# Substitutions at an Antibody Interface with MazF

The target is the toxin MazF from Yersiniaceae; the sequence shown may be one domain of it.

MazF sequence: MIEYVPDAGDVVWLRTANGHQVVLVISAQAYNRRVGRMLCCPVTVDLKGYPFEVPLGGDPASAALADQLTSLDWRPRDAQLRGRAEPPALNAVRKLAHVLIG

Starting antibody Fv, heavy chain (HC) and light chain (LC): VH: EVQLVESGGGLVQPGGSLRLSCAASGFSIRNRFTHWVRQAPGKGLEWVGAIYAERGFTNYADSVKGRFTISADTSKNTAYLQMNSLRAEDTAVYYCAREGDSFISPTLDYWGQGTLVTVSS VL: DIQMTQSPSSLSASVGDRVTITCRASQVIDNGVAWYQQKPGKAPKLLIYAASRLYSGVPSRFSGSGSGTDFTLTISSLQPEDFATYYCQQELRVPLTFGQGTKVEIK

Computed backbone of the complex, before any changes:
């Protein structure tokens, strides 16, 4: 039986203390598997035209919040695959995060 | 036009095996979940499991874990449900269904017509 | 697992009546509810998703409301073709779970 390991571009459901959240995975699968953590951005359907909202599409329309980059333990959060972002959207998130950091 | 067609249902003895097919057209199964949902005669809907074909990722209901296996052949745009160690309580119409475009919620927007599986001596 | 409890299990109503079906989740699921219509011998059809969003091609007499744990499907003016069984489904996460169904019968 193969364990699910999040990979860059995956959109993933996570259990939290207050319910759940959905995130876009940014870090590579090899890192995620080895370390048990992942770098990710929240996904929201509450779209406000905020400059760091990167559209993912979908219905309802969804966006990743590129400025809310964080590191999370994905195993204890019972990570479940929801889908994958298209490559241009993942690249846009990475570019915005890079601009903000450096 | 989006369409799903189940096939492979029939009569089978307890302990037997059966493989169902879900042929999809009008969309690719590669990059979305395909679900199996069953309905025993006169009863409600029960989720059986799902596959995300691109990643080979599967989930199963506890009632079928270890007995049922979901697979996909993206070159044929077809998902499969292999059912082993069948029991009388597995008797149902088996539907395959497409997951919609939501990243937040797994909604089942298109369903096949269903195929009947009867497990009886 | 998230349990979905529908009520009533069945109801009888006349053409033109306003019909209300409720569904309660065993835990908070925000707006993660879909509603399906199933006619005898047919596959379910999606009516409502994300608690209140009308699926394409569904008549506007169907509406959904609610958030958190309590959800409602409303048919504003029942038509003869609405004679069916209705299911709610939590659309938050797998394993997907359905309510037990509500059979709507026309008087």
């Amino acid at each position: 039986m193969i364990e699910y390991v999040p990979d860059a571009g995956d959109v993933v459901w996570l259990r939290t203390a207050n319910g759940h959240q959905v995130v876009l995975v940014i870090s590579a699968q090899a890192y995620n598997r080895r370390v048990g953590r992942m770098l990710c951005c929240p996904v929201t359907v509450d779209l406000k035209g905020y400059p760091f909202e990167v559209p993912l599409g979908g219905d309802p329309a969804s966006a990743a919040l590129a400025d809310q980059l964080t590191s999370l333990d994905w195993r204890p959060r019972d990570a479940q695959l929801r889908g994958r972002a298209e490559p241009p959207a993942l690249n846009a998130v990475r570019k915005l995060a890079h601009v903000l950091i450096g | 036009e989006v369409q799903l067609v189940e096939s492979g249902g029939g009569l089978v003895q307890p302990g037997g095996s059966l493989r169902l097919s879900c042929a999809a057209s009008g969309f690719s199964i590669r990059n979305r979940f395909t679900h199996w949902v069953r309905q025993a005669p006169g009863k409600g809907l029960e989720w059986v499991g799902a596959i995300y074909a691109e990643r080979g990722f599967t989930n199963y209901a506890d009632s079928v874990k270890g007995r049922f296996t979901i697979s996909a052949d993206t070159s044929k745009n077809t998902a499969y449900l292999q059912m082993n160690s069948l029991r009388a309580e597995d008797t149902a119409v088996y539907y395959c269904a497409r997951e919609g475009d939501s990243f937040i919620s797994p909604t089942l927007d298109y369903w096949g017509q269903g195929t009947l599986v009867t497990v009886s001596s | 697992d998230i349990q979905m409890t529908q009520s009533p299990s069945s109801l009888s109503a006349s053409v033109g009546d306003r019909v209300t079906i409720t569904c309660r989740a065993s835990q908070v699921i925000d707006n993660g509810v879909a509603w399906y219509q199933q006619k005898p011998g047919k596959a379910p059809k999606l009516l409502i998703y994300a608690a209140s969003r009308l699926y394409s091609g569904v008549p506007s007499r169907f509406s959904g409301s609610g958030s958190g744990t309590d959800f409602t499907l409303t048919i504003s003016s029942l038509q003869p073709e609405d004679f069916a069984t209705y299911y709610c489904q939590q659309e938050l996460r797998v394993p997907l779970t359905f309510g037990q169904g509500t059979k709507v019968e026309i008087k």

Every structure and every binding outcome below is a computer prediction, not a laboratory measurement. Residues are numbered sequentially along each chain shown, not by an antibody numbering scheme.

## HC Ser105 to Leu with HC Pro106 to Leu

Problem: The starting design is the current lead. Two neighbors in CDR-H3 become leucine: HC Ser105 to Leu and HC Pro106 to Leu. Is the pair expected to help?

Solution: Yes, this candidate is predicted to bind better, and both leucines carry forward in the new current lead. HC Ser105 offers only a backbone hydrogen bond to MazF Arg82, whereas Leu105 rests against MazF Pro60. At 106, proline and leucine both lie against MazF Arg82. The added nonpolar contact at Pro60 probably contributes, but the two substitutions are not separated.

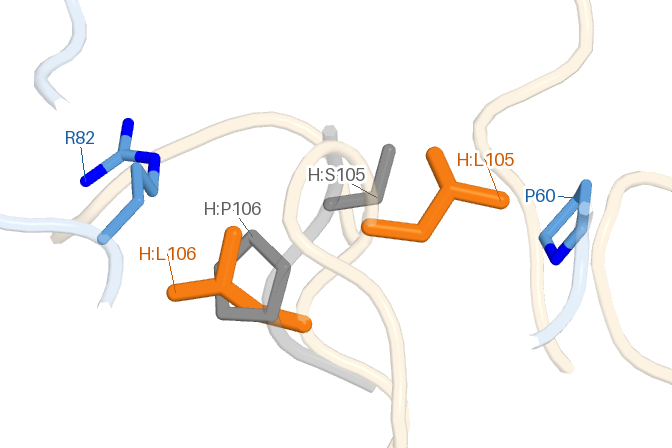
HC Ser105 to Leu and Pro106 to Leu near MazF Pro60 and Arg82, with old side chains in gray, new ones in orange and the target in blue. In every panel, a dashed line is a polar contact in that particular model; the description keeps to bonds found in a majority of the models.

## HC Glu54 to Asp with HC Phe103 to Ser

Problem: In CDR-H2, HC Glu54 to Asp keeps the charge but shortens the side chain. In CDR-H3, HC Phe103 to Ser swaps a large aromatic ring for a small polar group. How does the candidate compare with the current lead?

Solution: It scores far below the current lead, which stays in place. HC Glu54 forms a salt bridge with MazF Arg84, and Asp54 makes only slight contact there. HC Phe103 lies against MazF Val11, Leu56, Gly83 and Arg84; Ser103 has a hydrogen bond to MazF Ser62 instead. Serine is likely too small to replace the ring's contacts, though the shortened acid may share the blame.

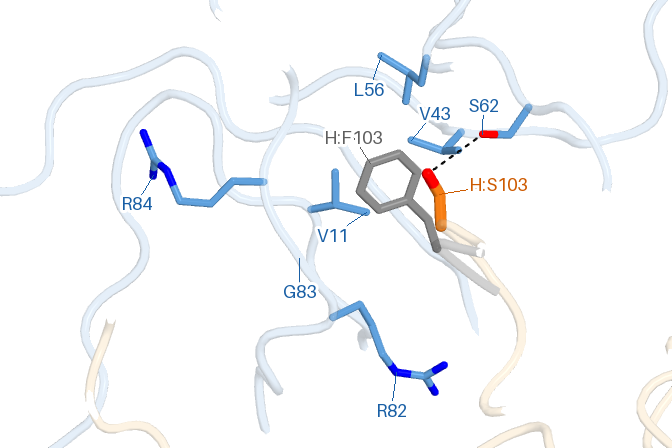
HC Phe103 to Ser, with MazF Val11, Leu56, Ser62, Gly83 and Arg84 among the residues drawn.

## HC Asn59 to His with LC Arg93 to Pro

Problem: HC Asn59 to His falls in CDR-H2, and LC Arg93 to Pro falls in CDR-L3. Does the calculation accept them together?

Solution: No, the pair is disfavored by the calculation, and the current lead is kept. HC Asn59 has a hydrogen bond to MazF Gln80, while His59 has no lasting contact. LC Pro93 still rests on MazF Trp13, as Arg93 does. Elsewhere, HC Glu54 loses its salt bridge with MazF Arg84, and HC Arg55 loses its hydrogen bond to the backbone of MazF Val5. Fewer polar contacts fit the weaker prediction, but which substitution causes it remains open.

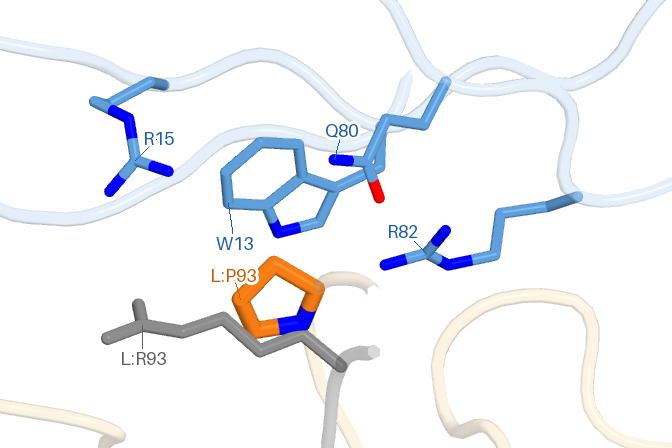
LC Arg93 to Pro, with MazF Trp13, Arg15, Gln80 and Arg82 drawn.

## HC Asn31 to Tyr with HC Phe103 to Ser

Problem: HC Phe103 to Ser is now paired with HC Asn31 to Tyr, in CDR-H1. What happens with this different partner?

Solution: Predicted binding is far weaker than for the current lead, which does not change. Residue 31 has no steady contact with MazF as either asparagine or tyrosine. At 103, the broad contact of phenylalanine shrinks to slight touches on MazF Val11, Val22 and Arg82. The salt bridge between HC Glu54 and MazF Arg84 also disappears, although Glu54 itself is unchanged. The loss of a large nonpolar side chain at 103 is again the likeliest reason.

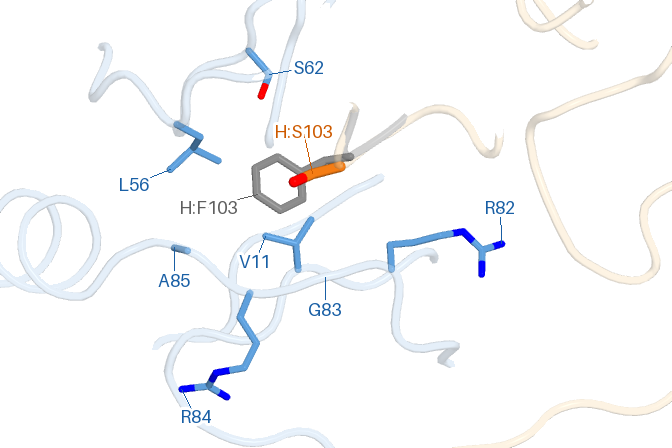
HC Phe103 to Ser, with MazF Val11, Leu56, Ser62, Gly83 and Arg84 among the residues drawn.

## HC Asp101 to Tyr with LC Arg53 to Ala

Problem: HC Asp101 to Tyr adds bulk in CDR-H3, while LC Arg53 to Ala trims CDR-L2 to a small, neutral side chain. Where does the balance fall?

Solution: This candidate scores about level with the current lead and does not replace it. HC Tyr101 keeps the backbone-to-backbone hydrogen bond with MazF Asp59 and also touches MazF Gly58. LC Ala53 gives up the salt bridge with MazF Asp59 and the contact with MazF Pro60 that arginine makes. The gain and the loss may offset each other, but the contacts cannot prove it.

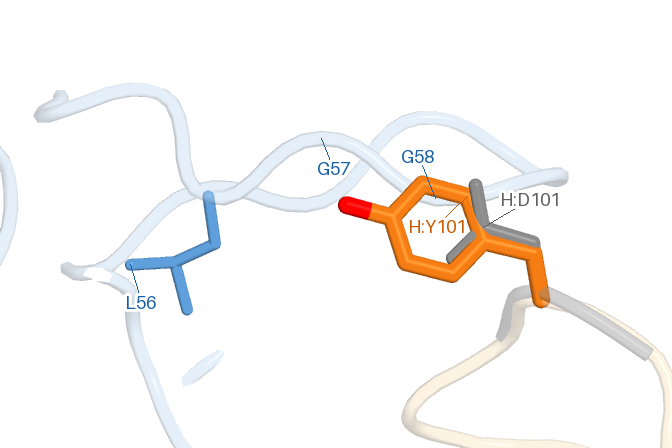
HC Asp101 to Tyr beside MazF Leu56, Gly57 and Gly58.

## HC Phe57 to Tyr with LC Val94 to Phe

Problem: HC Phe57 to Tyr keeps an aromatic ring in CDR-H2 and adds a hydroxyl. LC Val94 to Phe places a larger, aromatic side chain in CDR-L3. Is this a stronger or a weaker binder?

Solution: It is expected to be a stronger binder, so Tyr57 and Phe94 join the current lead. HC Tyr57 stays against MazF Tyr4 and Leu81 but loses phenylalanine's contact with MazF Gln80. LC Val94 has only slight contact with Gln80; Phe94 covers it and adds a backbone hydrogen bond. The larger ring at 94 may help, but this candidate alone cannot divide the credit.

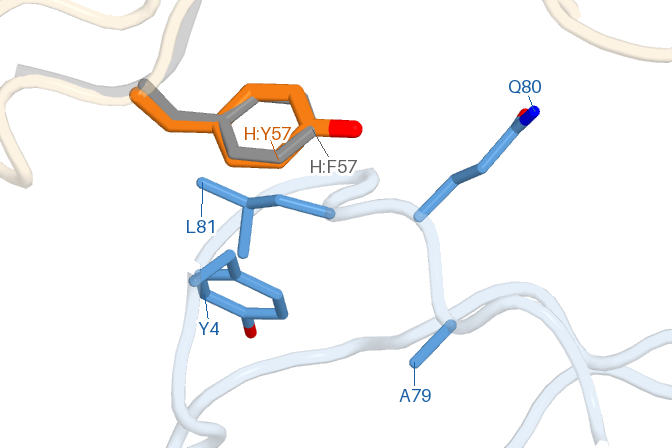
HC Phe57 to Tyr, with MazF Tyr4, Ala79, Gln80 and Leu81 drawn.

## LC Arg93 to Tyr with LC Phe94 to Ala

Problem: Two adjacent CDR-L3 residues change: LC Arg93 to Tyr and LC Phe94 to Ala. Can the loop absorb both?

Solution: Apparently so: the candidate scores neither clearly above nor clearly below the current lead, which is retained. LC Tyr93 keeps arginine's contact with MazF Trp13 and removes a positive charge lying close to MazF Arg15. LC Ala94 loses phenylalanine's side-chain contact with MazF Gln80 but keeps the backbone hydrogen bond. An aromatic residue seems a fair stand-in for arginine beside Trp13.

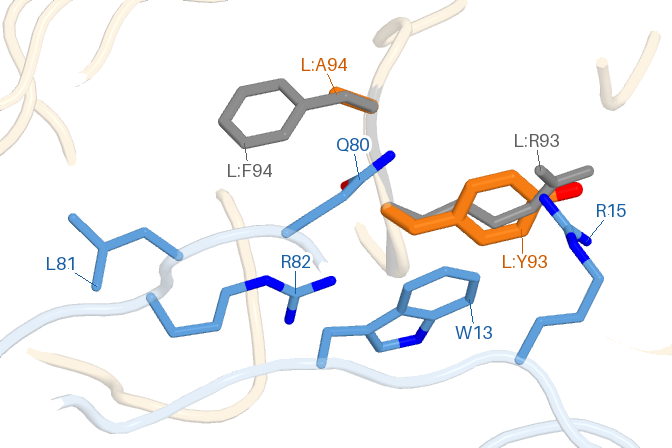
LC Arg93 to Tyr and Phe94 to Ala, with MazF Trp13, Arg15 and Gln80 among the residues drawn.

## HC Glu99 to Lys with LC Phe94 to Ala

Problem: HC Glu99 to Lys reverses a charge in CDR-H3, and LC Phe94 to Ala returns with this new partner. Does the charge reversal matter?

Solution: No clear change is predicted, and the current lead stands. Residue 99 makes only slight contact with MazF Arg82 as either glutamate or lysine, which may be why its charge has little visible effect. LC Ala94 again keeps the backbone hydrogen bond to MazF Gln80 without phenylalanine's side-chain contact.

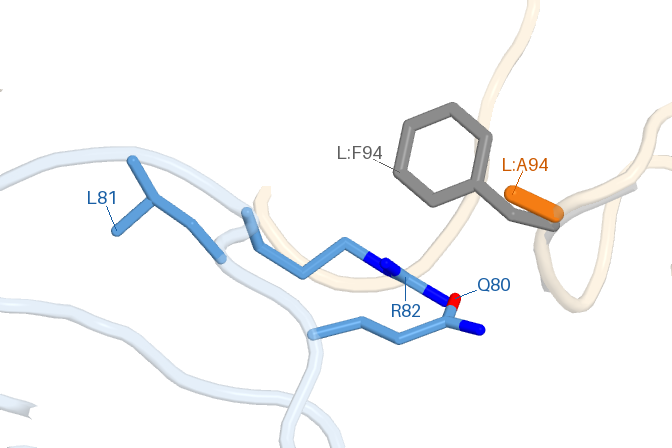
LC Phe94 to Ala, with MazF Gln80, Leu81 and Arg82 drawn.

## HC Asp101 to Ile with HC Phe103 to Tyr

Problem: Both changes are in CDR-H3. HC Asp101 to Ile replaces an acid with a nonpolar side chain, and HC Phe103 to Tyr keeps the ring while adding a hydroxyl. Is either direction visible in the result?

Solution: Predicted binding is about equal to that of the current lead, which remains. HC Ile101 keeps the backbone-to-backbone hydrogen bond with MazF Asp59 but loses contact with MazF Gly58. HC Tyr103 stays against MazF Val11, Leu56 and Arg84, and gains a hydrogen bond to the backbone of Arg84. Keeping the aromatic ring probably preserves most of what phenylalanine provides.

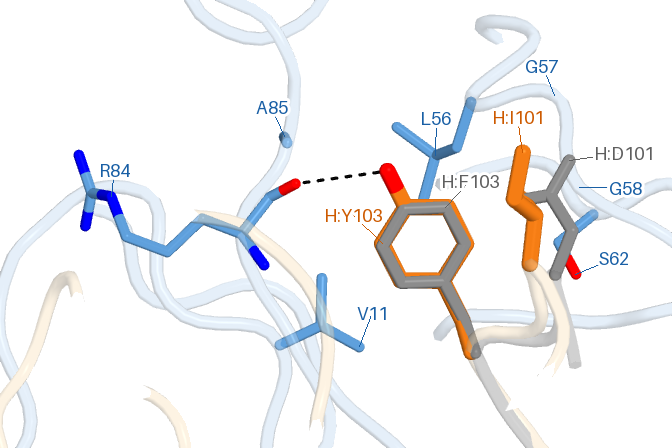
HC Asp101 to Ile and Phe103 to Tyr, with MazF Val11, Leu56, Gly58 and Arg84 among the residues drawn.

## HC Arg55 to Tyr with LC Tyr49 to Phe

Problem: HC Arg55 to Tyr removes a positive charge from CDR-H2. LC Tyr49 to Phe removes a hydroxyl from a framework position. What do these losses do?

Solution: The candidate is predicted to bind worse, so the current lead holds. HC Arg55 has a salt bridge with MazF Asp10 and a hydrogen bond to the backbone of MazF Val5. Tyr55 has hydrogen bonds to Asp10 and Arg84, but no salt bridge. LC Phe49 loses tyrosine's hydrogen bond to MazF Asp59. Losing polar and charged partners beside two target acids is a plausible cause, shared between the two sites.

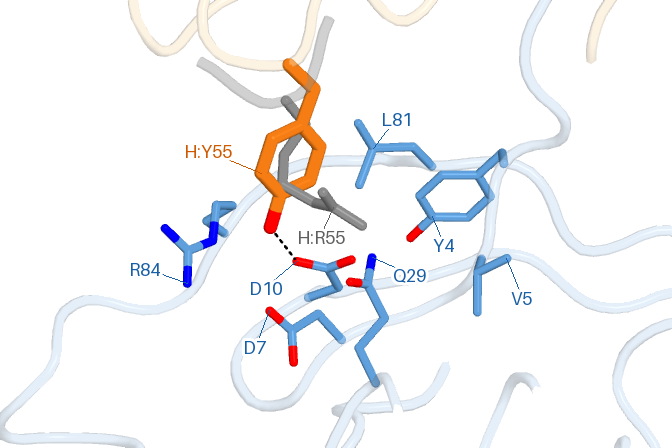
HC Arg55 to Tyr, with MazF Tyr4, Val5, Asp10, Leu81 and Arg84 among the residues drawn.

## HC Glu99 to Gly with HC Phe103 to Tyr and HC Ile104 to Phe

Problem: Three CDR-H3 substitutions come together: HC Glu99 to Gly, HC Phe103 to Tyr and HC Ile104 to Phe. Does the larger ring at 104 bring a benefit?

Solution: None shows overall; the candidate is rated about the same as the current lead, which is kept. HC Gly99 gives up only a slight contact. HC Tyr103 keeps most of phenylalanine's contacts and gains hydrogen bonds to the backbone of MazF Leu56 and Arg84. HC Phe104 spreads from MazF Val22 to Val43, Thr44 and Val45. The contacts do not explain why this wider reach earns nothing.

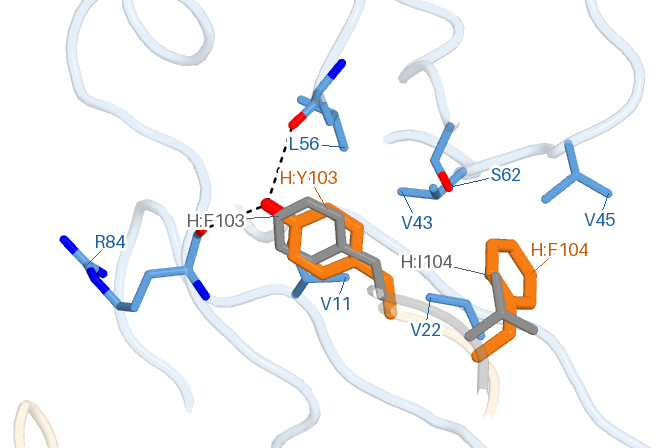
HC Phe103 to Tyr and Ile104 to Phe, with MazF Val11, Val22, Val45, Leu56 and Arg84 among the residues drawn.

## HC Tyr57 to Asp with LC Arg93 to Gly

Problem: HC Tyr57 to Asp puts a small acid in place of an aromatic ring in CDR-H2. LC Arg93 to Gly removes a whole side chain from CDR-L3. How tolerant are these sites?

Solution: Together, not at all: the candidate is strongly disfavored by the calculation, and the current lead stays. HC Asp57 still touches MazF Leu81 but loses MazF Tyr4. LC Gly93 loses MazF Trp13. Both substitutions remove bulk that rests on aromatic target residues, a likely reason for the drop, although their shares are unknown.

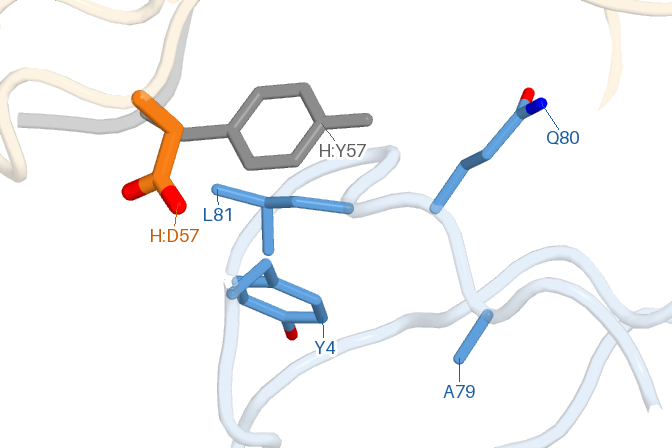
HC Tyr57 to Asp, with MazF Tyr4, Ala79, Gln80 and Leu81 drawn.

## HC Glu99 to Gly with HC Phe103 to Tyr and LC Gly32 to Tyr

Problem: HC Glu99 to Gly and HC Phe103 to Tyr appear together again, now with LC Gly32 to Tyr in CDR-L1. Does this combination move the prediction?

Solution: It scores above the current lead and replaces it, carrying Gly99, Tyr103 and LC Tyr32 forward. LC Gly32 has no steady contact, while Tyr32 lies against MazF His20 and forms a hydrogen bond to it. HC Tyr103 keeps phenylalanine's contacts and adds a hydrogen bond to the backbone of MazF Arg84. The new aromatic contact at His20 is a reasonable source of the gain, but no candidate tests it alone.

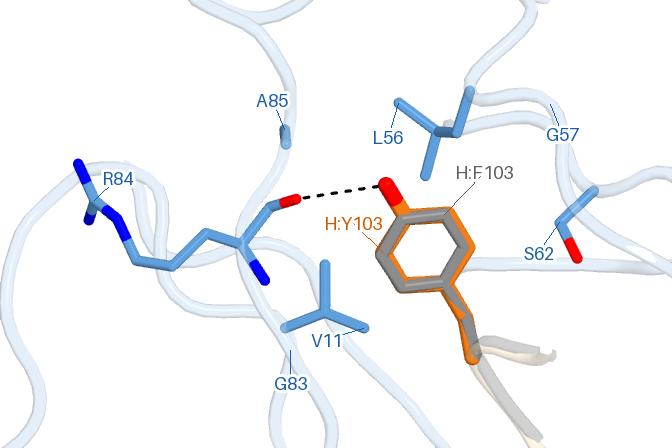
HC Phe103 to Tyr, with MazF Val11, Leu56, Gly83 and Arg84 among the residues drawn.

## HC Ile104 to Val with LC Arg93 to Tyr

Problem: HC Ile104 to Val slightly shortens a nonpolar side chain in CDR-H3, and LC Arg93 to Tyr returns in CDR-L3. Is there a measurable cost in the calculation?

Solution: There is no clear one; predicted binding is about the same, and the current lead is unchanged. HC Val104 keeps isoleucine's contacts with MazF Val22, Val45 and Pro60. LC Tyr93 stays on MazF Trp13 and also touches Arg15. Both substitutions preserve the general character of the contact, which fits the small effect.

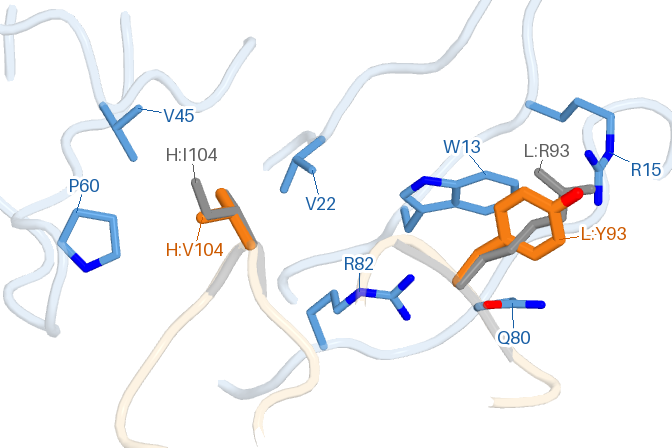
HC Ile104 to Val and LC Arg93 to Tyr, with MazF Trp13, Arg15, Val22, Val45 and Pro60 among the residues drawn.

## HC Tyr52 to Arg with HC Asn59 to Lys and HC Ser102 to Pro

Problem: HC Tyr52 to Arg and HC Asn59 to Lys add two positive charges to CDR-H2, while HC Ser102 to Pro changes CDR-H3. Does MazF welcome them?

Solution: The candidate is expected to be a weaker binder, and the current lead survives. HC Arg52 loses tyrosine's contact with MazF Arg84, and its hydrogen bond shifts from the backbone of Arg84 to that of Arg82. The salt bridge between HC Glu54 and Arg84 is lost too. HC Lys59 touches MazF only slightly, as asparagine does, and HC Pro102 gains contact with MazF Gly58. Added positive charge near the target's arginines is a likely problem, though three changes are mixed here.

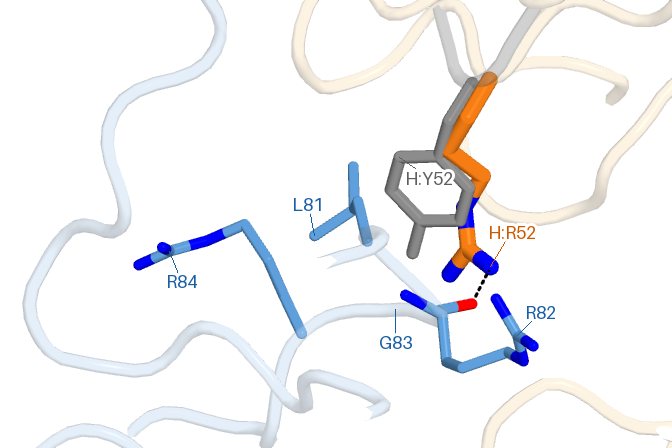
HC Tyr52 to Arg, with MazF Leu81, Arg82, Gly83 and Arg84 drawn.

## The Overall Best

The best design is the candidate that introduces HC Gly99, HC Tyr103 and LC Tyr32, on top of HC Leu105, Leu106 and Tyr57 and LC Phe94. Its predicted binding is far stronger than that of the starting design.

Final antibody Fv: VH: EVQLVESGGGLVQPGGSLRLSCAASGFSIRNRFTHWVRQAPGKGLEWVGAIYAERGYTNYADSVKGRFTISADTSKNTAYLQMNSLRAEDTAVYYCARGGDSYILLTLDYWGQGTLVTVSS VL: DIQMTQSPSSLSASVGDRVTITCRASQVIDNYVAWYQQKPGKAPKLLIYAASRLYSGVPSRFSGSGSGTDFTLTISSLQPEDFATYYCQQELRFPLTFGQGTKVEIK

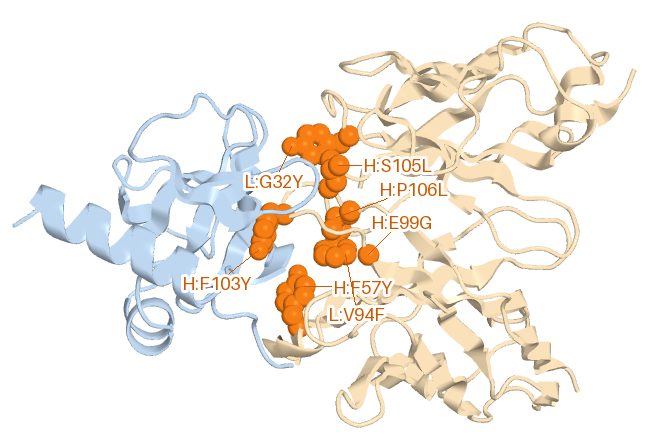
The whole final complex, with MazF in pale blue, the antibody in pale orange and the side chains that differ from the start as orange spheres.

## What MazF Wants from a Binder

The predictions favor a large aromatic side chain at HC 103, set against MazF Val11, Leu56, Gly83 and Arg84. Phenylalanine and tyrosine both serve, while serine accompanies a large loss in both of its candidates. An aromatic residue also looks right at HC 57, against Tyr4 and Leu81, and at LC 32, beside His20, though neither is tested alone.

Charge should match the target locally. HC Glu54 pairs with Arg84 and HC Arg55 with Asp10, and candidates that alter either one score lower. Tyrosine at HC 52 appears safer than arginine so close to Arg82 and Arg84. LC Tyr49 is worth keeping for its hydrogen bond to Asp59. These lessons all come from combined substitutions and stay provisional.

Nonpolar side chains suit HC 104, 105 and 106, where they meet Val22, Val45, Pro60 and Arg82. At LC 93, arginine or tyrosine covers Trp13 without clear cost, whereas proline and glycine appear only in weaker candidates. HC 99 and 101 and LC 94 tolerate varied side chains, so they offer freedom more than gain. What to avoid, above all, is trading a large contact side chain for a small one, or adding positive charge beside the target's arginines.